Mutational analysis of a nanobody designed against a Paenibacillus DUF2508 domain-containing protein

A helical surface that mixes aromatic and aliphatic side chains with charged ones poses a chemical problem: a binder has to cover the nonpolar groups without stripping water from polar groups and leaving them unpaired. The site considered here, on a DUF2508 domain-containing protein from Paenibacillus, was of this kind. All structures were modelled, and the effects on binding were estimated from those models without any experimental test.

Target sequence: MDALQWTDRLRQEIYEAHLEWENANRFFDYALGKDQIDYAIYAIITAEKRYDSLLRTAKRACKSWSEWRAVQ

Starting nanobody (VHH): EVQLVESGGGVVQPGGSLRLSCAASGFTVSSHIMYWYRQAAGIERELIAAINRRGSTYYVDSVKGRFTISRDNSENTMYLQMNSLRAEDTGLYYCATISPGGFPGGFGYWGQGTLVTVSS

Modelled complex:
Amino acid sequence: MDALQWTDRLRQEIYEAHLEWENANRFFDYALGKDQIDYAIYAIITAEKRYDSLLRTAKRACKSWSEWRAVQ
Amino acid sequence: EVQLVESGGGVVQPGGSLRLSCAASGFTVSSHIMYWYRQAAGIERELIAAINRRGSTYYVDSVKGRFTISRDNSENTMYLQMNSLRAEDTGLYYCATISPGGFPGGFGYWGQGTLVTVSS
Repeated sequence: MDALQWTDRLRQEIYEAHLEWENANRFFDYALGKDQIDYAIYAIITAEKRYDSLLRTAKRACKSWSEWRAVQ
Repeated sequence: EVQLVESGGGVVQPGGSLRLSCAASGFTVSSHIMYWYRQAAGIERELIAAINRRGSTYYVDSVKGRFTISRDNSENTMYLQMNSLRAEDTGLYYCATISPGGFPGGFGYWGQGTLVTVSS
């Protein structure tokens, strides 16, 4: 897998984590009762942890942020 | 310009109480989902409480019944009332809010944190 393909996959996954986070926060605003509130919060936490994991992976896979910016 | 400033941290004995403040500027606290996080030394930041725009709240099990999140629109400030404090509550406490444009580098705005130390 070349650096360009790797960067495109990682960019897509970061975008998906952001969408999940937005949707979970929107759901939290509409949540009724404890069960829906709990679900929304765990969805928010999950999206944040996925984003953090993806950033760690990006830093390990790219020697510098210059490589990341160059393929954007 | 969105800014969040935490205050009210300090050193307290087990069983004691503290009230943390999160002063907001650049937006109205009741118009945004607001969060409290804490971070103890050597571990990742933990979401401990949240309040949505309609006033519904969440608390992590370890603080439920002891901590209370609230907002005061006249002071544009969010609070965390912390009662029955324990040693495991020691850490740096952050308030946060979502921003639609909080990407990249995070999903929202955070303050610099206020330190809470619970020790005998």

Residues were numbered sequentially along each chain, not by an antibody convention. In the starting model, binder I33 in CDR1 lay against target N25, F28 and D29, and binder Y35 hydrogen-bonded to N25. CDR2 covered target F28 and D29, while CDR3 met target H18, W21 and Y51. The framework also took part, pairing binder Y37 with target E48, binder E44 with target K49, and binder L47 with target I41 and I45. A script chose the mutations, and each variant was made from, and compared with, the best design so far.

The first variant combined R54P in CDR2 with G102R in CDR3 and came out ahead in the prediction. Binder R54 had hydrogen-bonded to the backbone of target D29, Y30 and A31 and rested against Y30, whereas proline only grazed D29. Position 102 had no steady contact as either glycine or arginine. The contacts therefore did not explain the gain. Proline may have stiffened the loop, but neither mutation was tested alone. Both were carried forward.

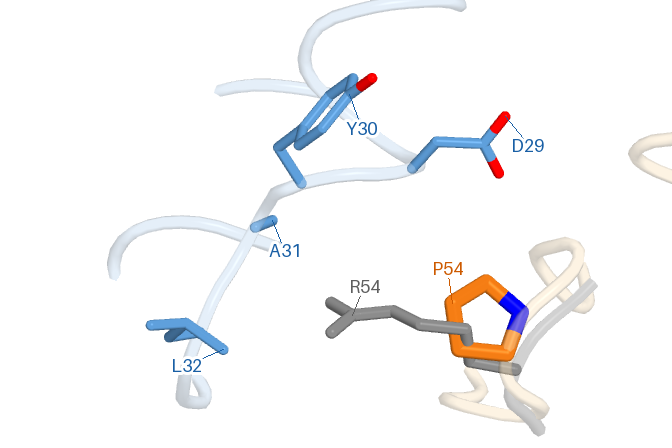
R54P near target D29, Y30, A31 and L32, with the old side chain in gray, the new one in orange and target residues in blue. Only one of the repeated predictions is pictured each time, with dashes for its possible hydrogen bonds; the text goes by what most predictions agree on, which may be fewer bonds.

Y35L in CDR1 together with F107Y in CDR3 ranked far lower. Binder Y35 had hydrogen-bonded to target N25, and binder F107 had lain against target W21 and E48. The variant could not be placed reliably on the target, so its contacts were unknown. Leucine lacks the hydroxyl needed for the hydrogen bond, and tyrosine adds one to a ring engaged in packing. Either change could have been responsible, and neither was kept.

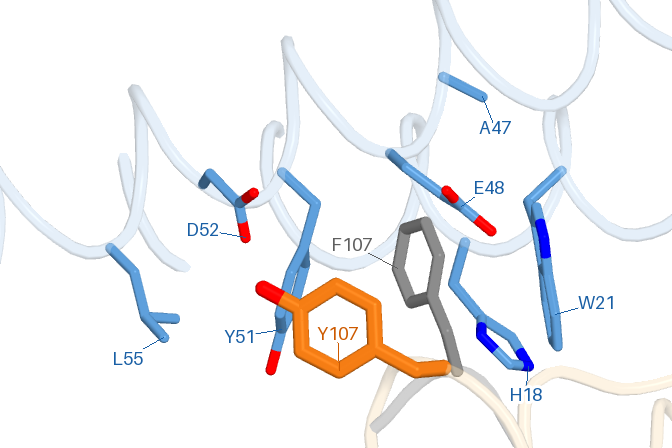
F107Y, with the variant laid onto the earlier design's pose, among target H18, W21, A47, E48, Y51, D52 and L55.

With F103S in CDR3, predicted binding was essentially unchanged. The phenylalanine had leaned on target H18, and serine made no lasting contact in its place. This suggested that the ring contributed little overall, despite touching the target. The best design so far retained F103.

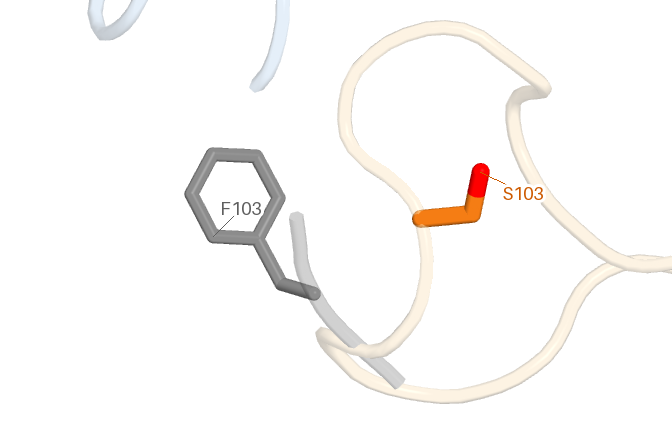
F103S, with the old binder laid onto the new pose and no target residue near enough to be drawn.

When A50I in CDR2 was paired with F107L, the modelled interface deteriorated sharply. Binder A50 had sat against the ring of target F28, and binder F107 against target W21 and E48, but the variant gave no dependable binding geometry. A branched isoleucine might have crowded F28, while leucine would have offered W21 no aromatic face. The two effects could not be separated, and the pair was dropped.

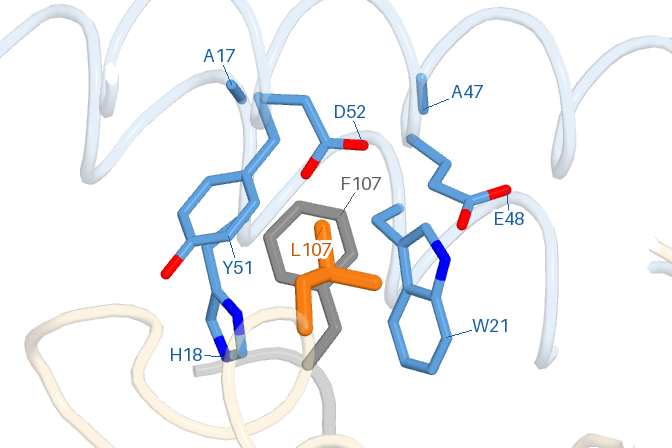
F107L among target A17, H18, W21, A47, E48, Y51 and D52.

A50M, made alone, was predicted to impair binding severely. Where the alanine methyl group had met target F28, no trustworthy arrangement was found for methionine. Both replacements tried at position 50 were hydrophobic and larger than alanine, so lack of room was the likely problem. Alanine stayed.

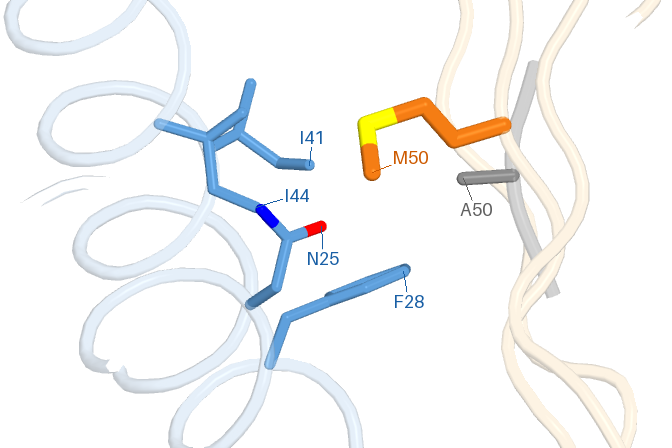
A50M with target N25, F28, I41 and I44.

The variant carrying N52Y in CDR2 and F107Q came out far behind. Binder N52 had hydrogen-bonded to the backbone of target F28 while nestling against F28 and D29, and binder F107 had covered target W21 and E48. The new complex was too uncertain to interpret. Replacing a compact amide with a ring at one site, and a ring with an amide at the other, plausibly disturbed either or both. Neither mutation was retained.

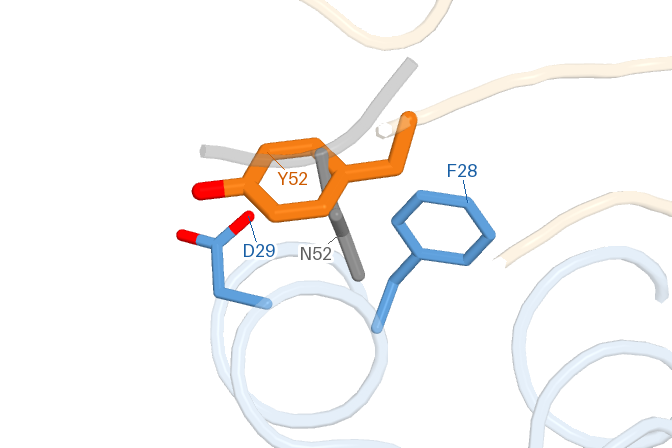
N52Y beside target F28 and D29.

S56E in CDR2 ranked about level with the best design so far. Serine had only brushed target F28 and I37, whereas the longer glutamate settled against I37. Its methylene groups could supply some nonpolar contact, but isoleucine offers no partner for a carboxylate, which may explain why the added contact brought no advantage. The mutation was not adopted.

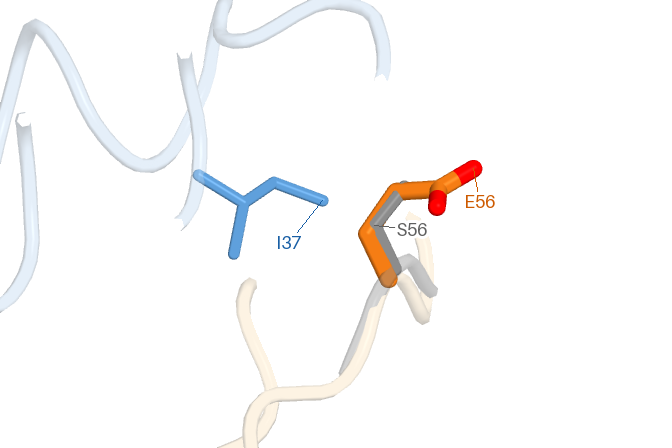
S56E beside target I37.

N52T caused the modelled interface to deteriorate greatly. Asparagine had fitted against target F28 and D29 and bonded to the F28 backbone, while the threonine variant had no well-defined position on the target. Threonine can also form hydrogen bonds, but it is shorter and branches next to the main chain. Polarity alone was apparently insufficient here, and N52 was kept.

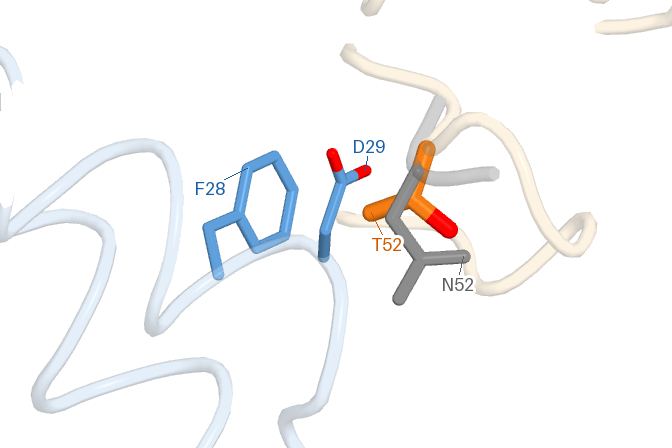
N52T with target F28 and D29.

Y58R in CDR2 ranked much lower. The tyrosine ring had rested on target I41, and with arginine the binder could no longer be positioned with confidence. A broad ring probably suited this aliphatic patch better than a flexible chain ending in a charge, which is costly to remove from water. Y58 remained in the design.

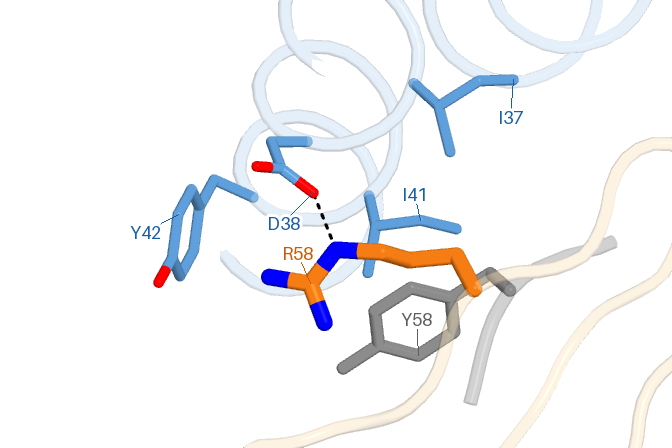
Y58R near target I37, D38, I41 and Y42.

For I51M in CDR2, the prediction showed no appreciable change. Isoleucine and methionine each made only glancing contact with target F28, consistent with a side chain that contributed little to the interface. Elsewhere, binder F103 gained a contact with target I14, without evident benefit. The mutation was set aside.

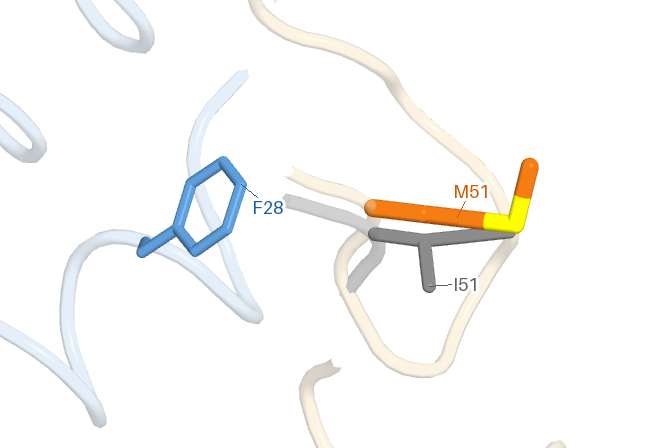
I51M beside target F28.

N52Y, this time on its own, came out far behind in the prediction. The hydrogen bond and close fit of asparagine at target F28 and D29 gave way to a complex with no reliable geometry. N52Y was thus sufficient for a loss like that of the earlier double mutation, leaving the effect of F107Q unknown. Together with the threonine result, this pointed to a need for the particular reach and shape of asparagine, which again stayed.

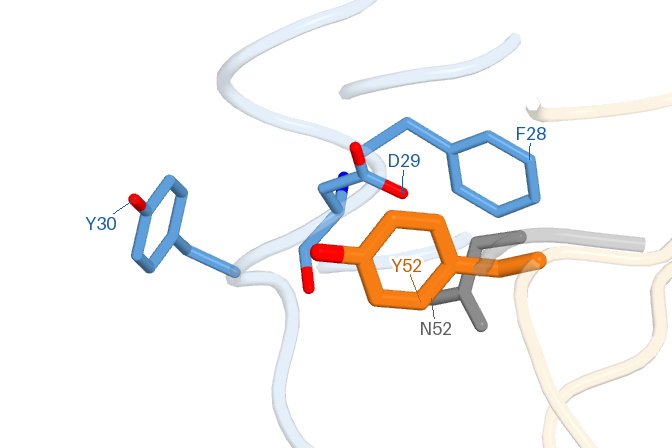
N52Y, with the variant laid onto the earlier design's pose, near target F28, D29 and Y30.

S99G in CDR3 was predicted to improve binding. Serine had made no persistent contact, whereas the glycine backbone hydrogen-bonded to target H18, and binder F107 gained packing against target A17. Glycine can adopt main-chain angles that are unfavorable for other residues, so it may have let the loop settle closer to the helix. S99G joined R54P and G102R in the best design so far.

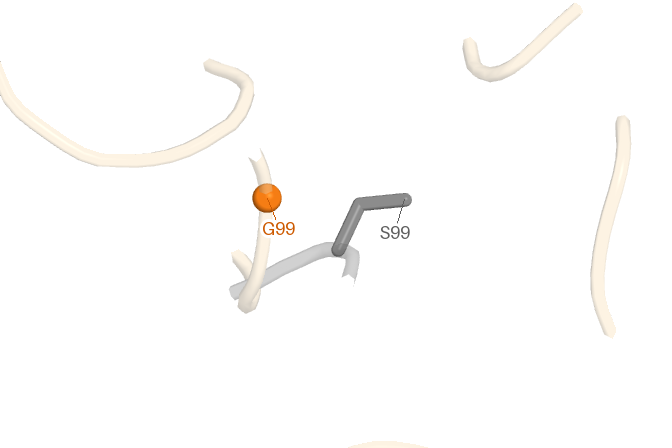
S99G, with no target residue near enough to be drawn.

S56A left the ranking about where it was. Like serine, alanine merely skimmed target F28 and I37. Neither removing the hydroxyl nor, earlier, adding a charge had mattered much, which suggested a tolerant position at the rim of the interface. Serine was retained.

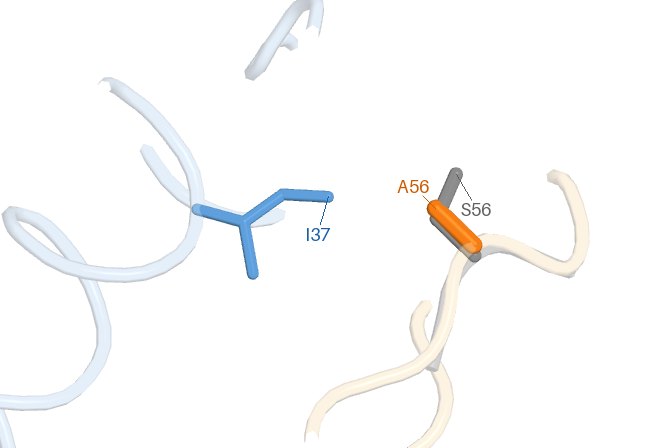
S56A beside target I37.

With F103G, the modelled interface improved. In the design carrying S99G, binder F103 had lain against target I14, Y51 and L55. Glycine gave up that packing and formed a backbone hydrogen bond to Y51. Because serine at this position had been neutral, removing the ring was probably not the whole explanation. The flexibility of glycine may have brought the main chain within reach, although serine had been tested before S99G was present. F103G was carried forward.

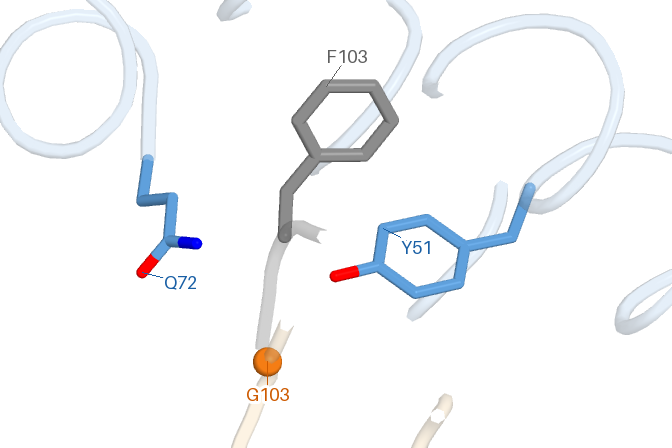
F103G, with the old binder laid onto the new pose, near target Y51 and Q72.

N52F combined with the reversion G103F ranked far lower. Binder N52 had bonded to the backbone of target F28, and the backbone of binder G103 to target Y51, but no credible placement emerged for the variant. The reversion presumably surrendered the preceding gain. However, it also restored an earlier, well-placed design in every respect except N52F, which implicated the ring at position 52 in the loss of a defined complex. Both mutations were discarded.

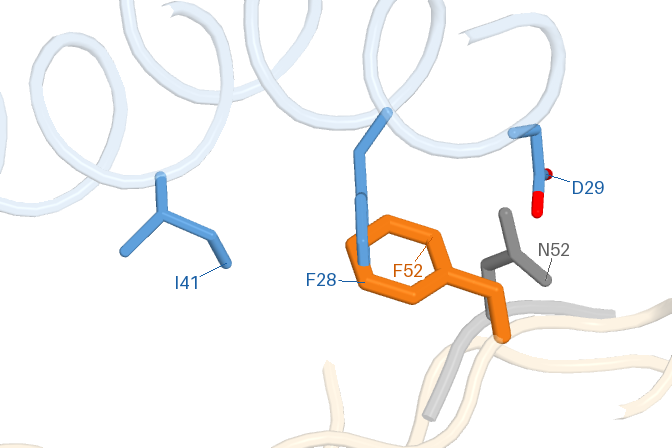
N52F, with the variant laid onto the earlier design's pose, near target F28, D29 and I41.

G101R in CDR3 came out neither ahead nor behind. Both residues made only marginal contact with target H18, so the added side chain probably remained largely in solvent. The mutation was not taken up.

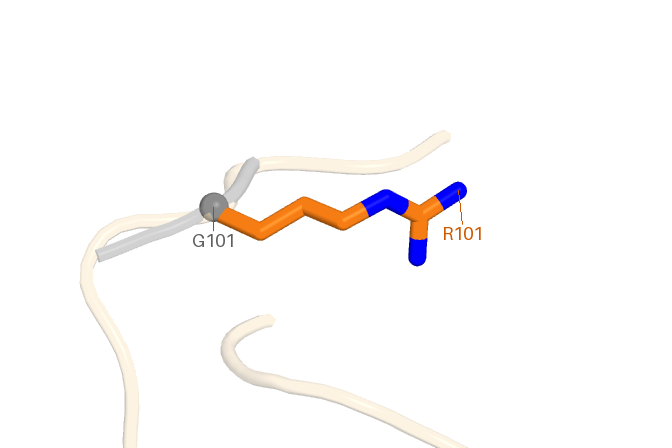
G101R, with no target residue close enough to be shown.

The best design overall carried R54P, S99G, G102R and F103G. It ranked far higher than the starting nanobody, and its interface was predicted with confidence. In this model binder R102, initially without a steady partner, lay against target H18 and hydrogen-bonded to it, although its separate contribution was never tested.

Final nanobody: EVQLVESGGGVVQPGGSLRLSCAASGFTVSSHIMYWYRQAAGIERELIAAINRPGSTYYVDSVKGRFTISRDNSENTMYLQMNSLRAEDTGLYYCATIGPGRGPGGFGYWGQGTLVTVSS

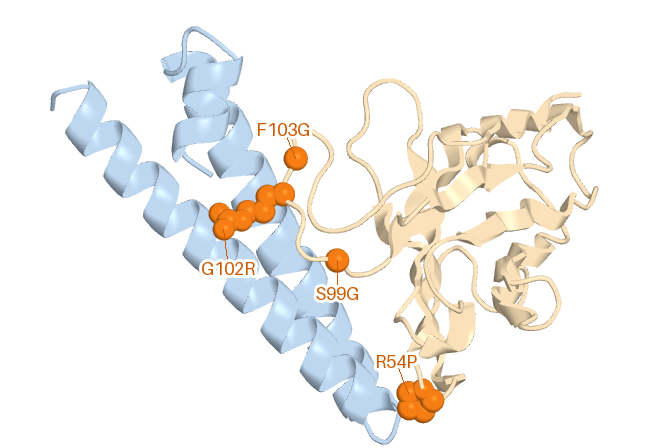
The whole final complex, with the target in pale blue, the binder in pale orange and the side chains that differ from the start as orange spheres.

Taken together, the predictions favored a closely fitted CDR2, with a small alanine at binder position 50 against target F28, an asparagine at 52 reaching the F28 backbone, and an aromatic tyrosine at 58 over target I41. They also supported keeping the hydrogen bond from binder Y35 to target N25 and the ring of binder F107 against target W21 and its neighbors, though these two positions were changed only in double mutations. Other contacts persisted without being probed, including packing by binder I33, L47 and I98, the hydrogen bond from binder Y37 to target E48, and salt bridges from binder E44 and R53 to target K49 and D29, respectively. Binder K64 remained near the like charge of target K34, with unknown effect.

In CDR3, the predictions favored glycine at binder positions 99 and 103, where the backbone hydrogen-bonded to target H18 and Y51, respectively. Proline at 54 and arginine at 102 were favored as a pair, and the substitutions tried at 51, 56 and 101 made little difference. The changes to avoid, as far as the models could tell, were added bulk at 50, a ring or a short branched side chain at 52, and a flexible charged residue in place of the ring at 58.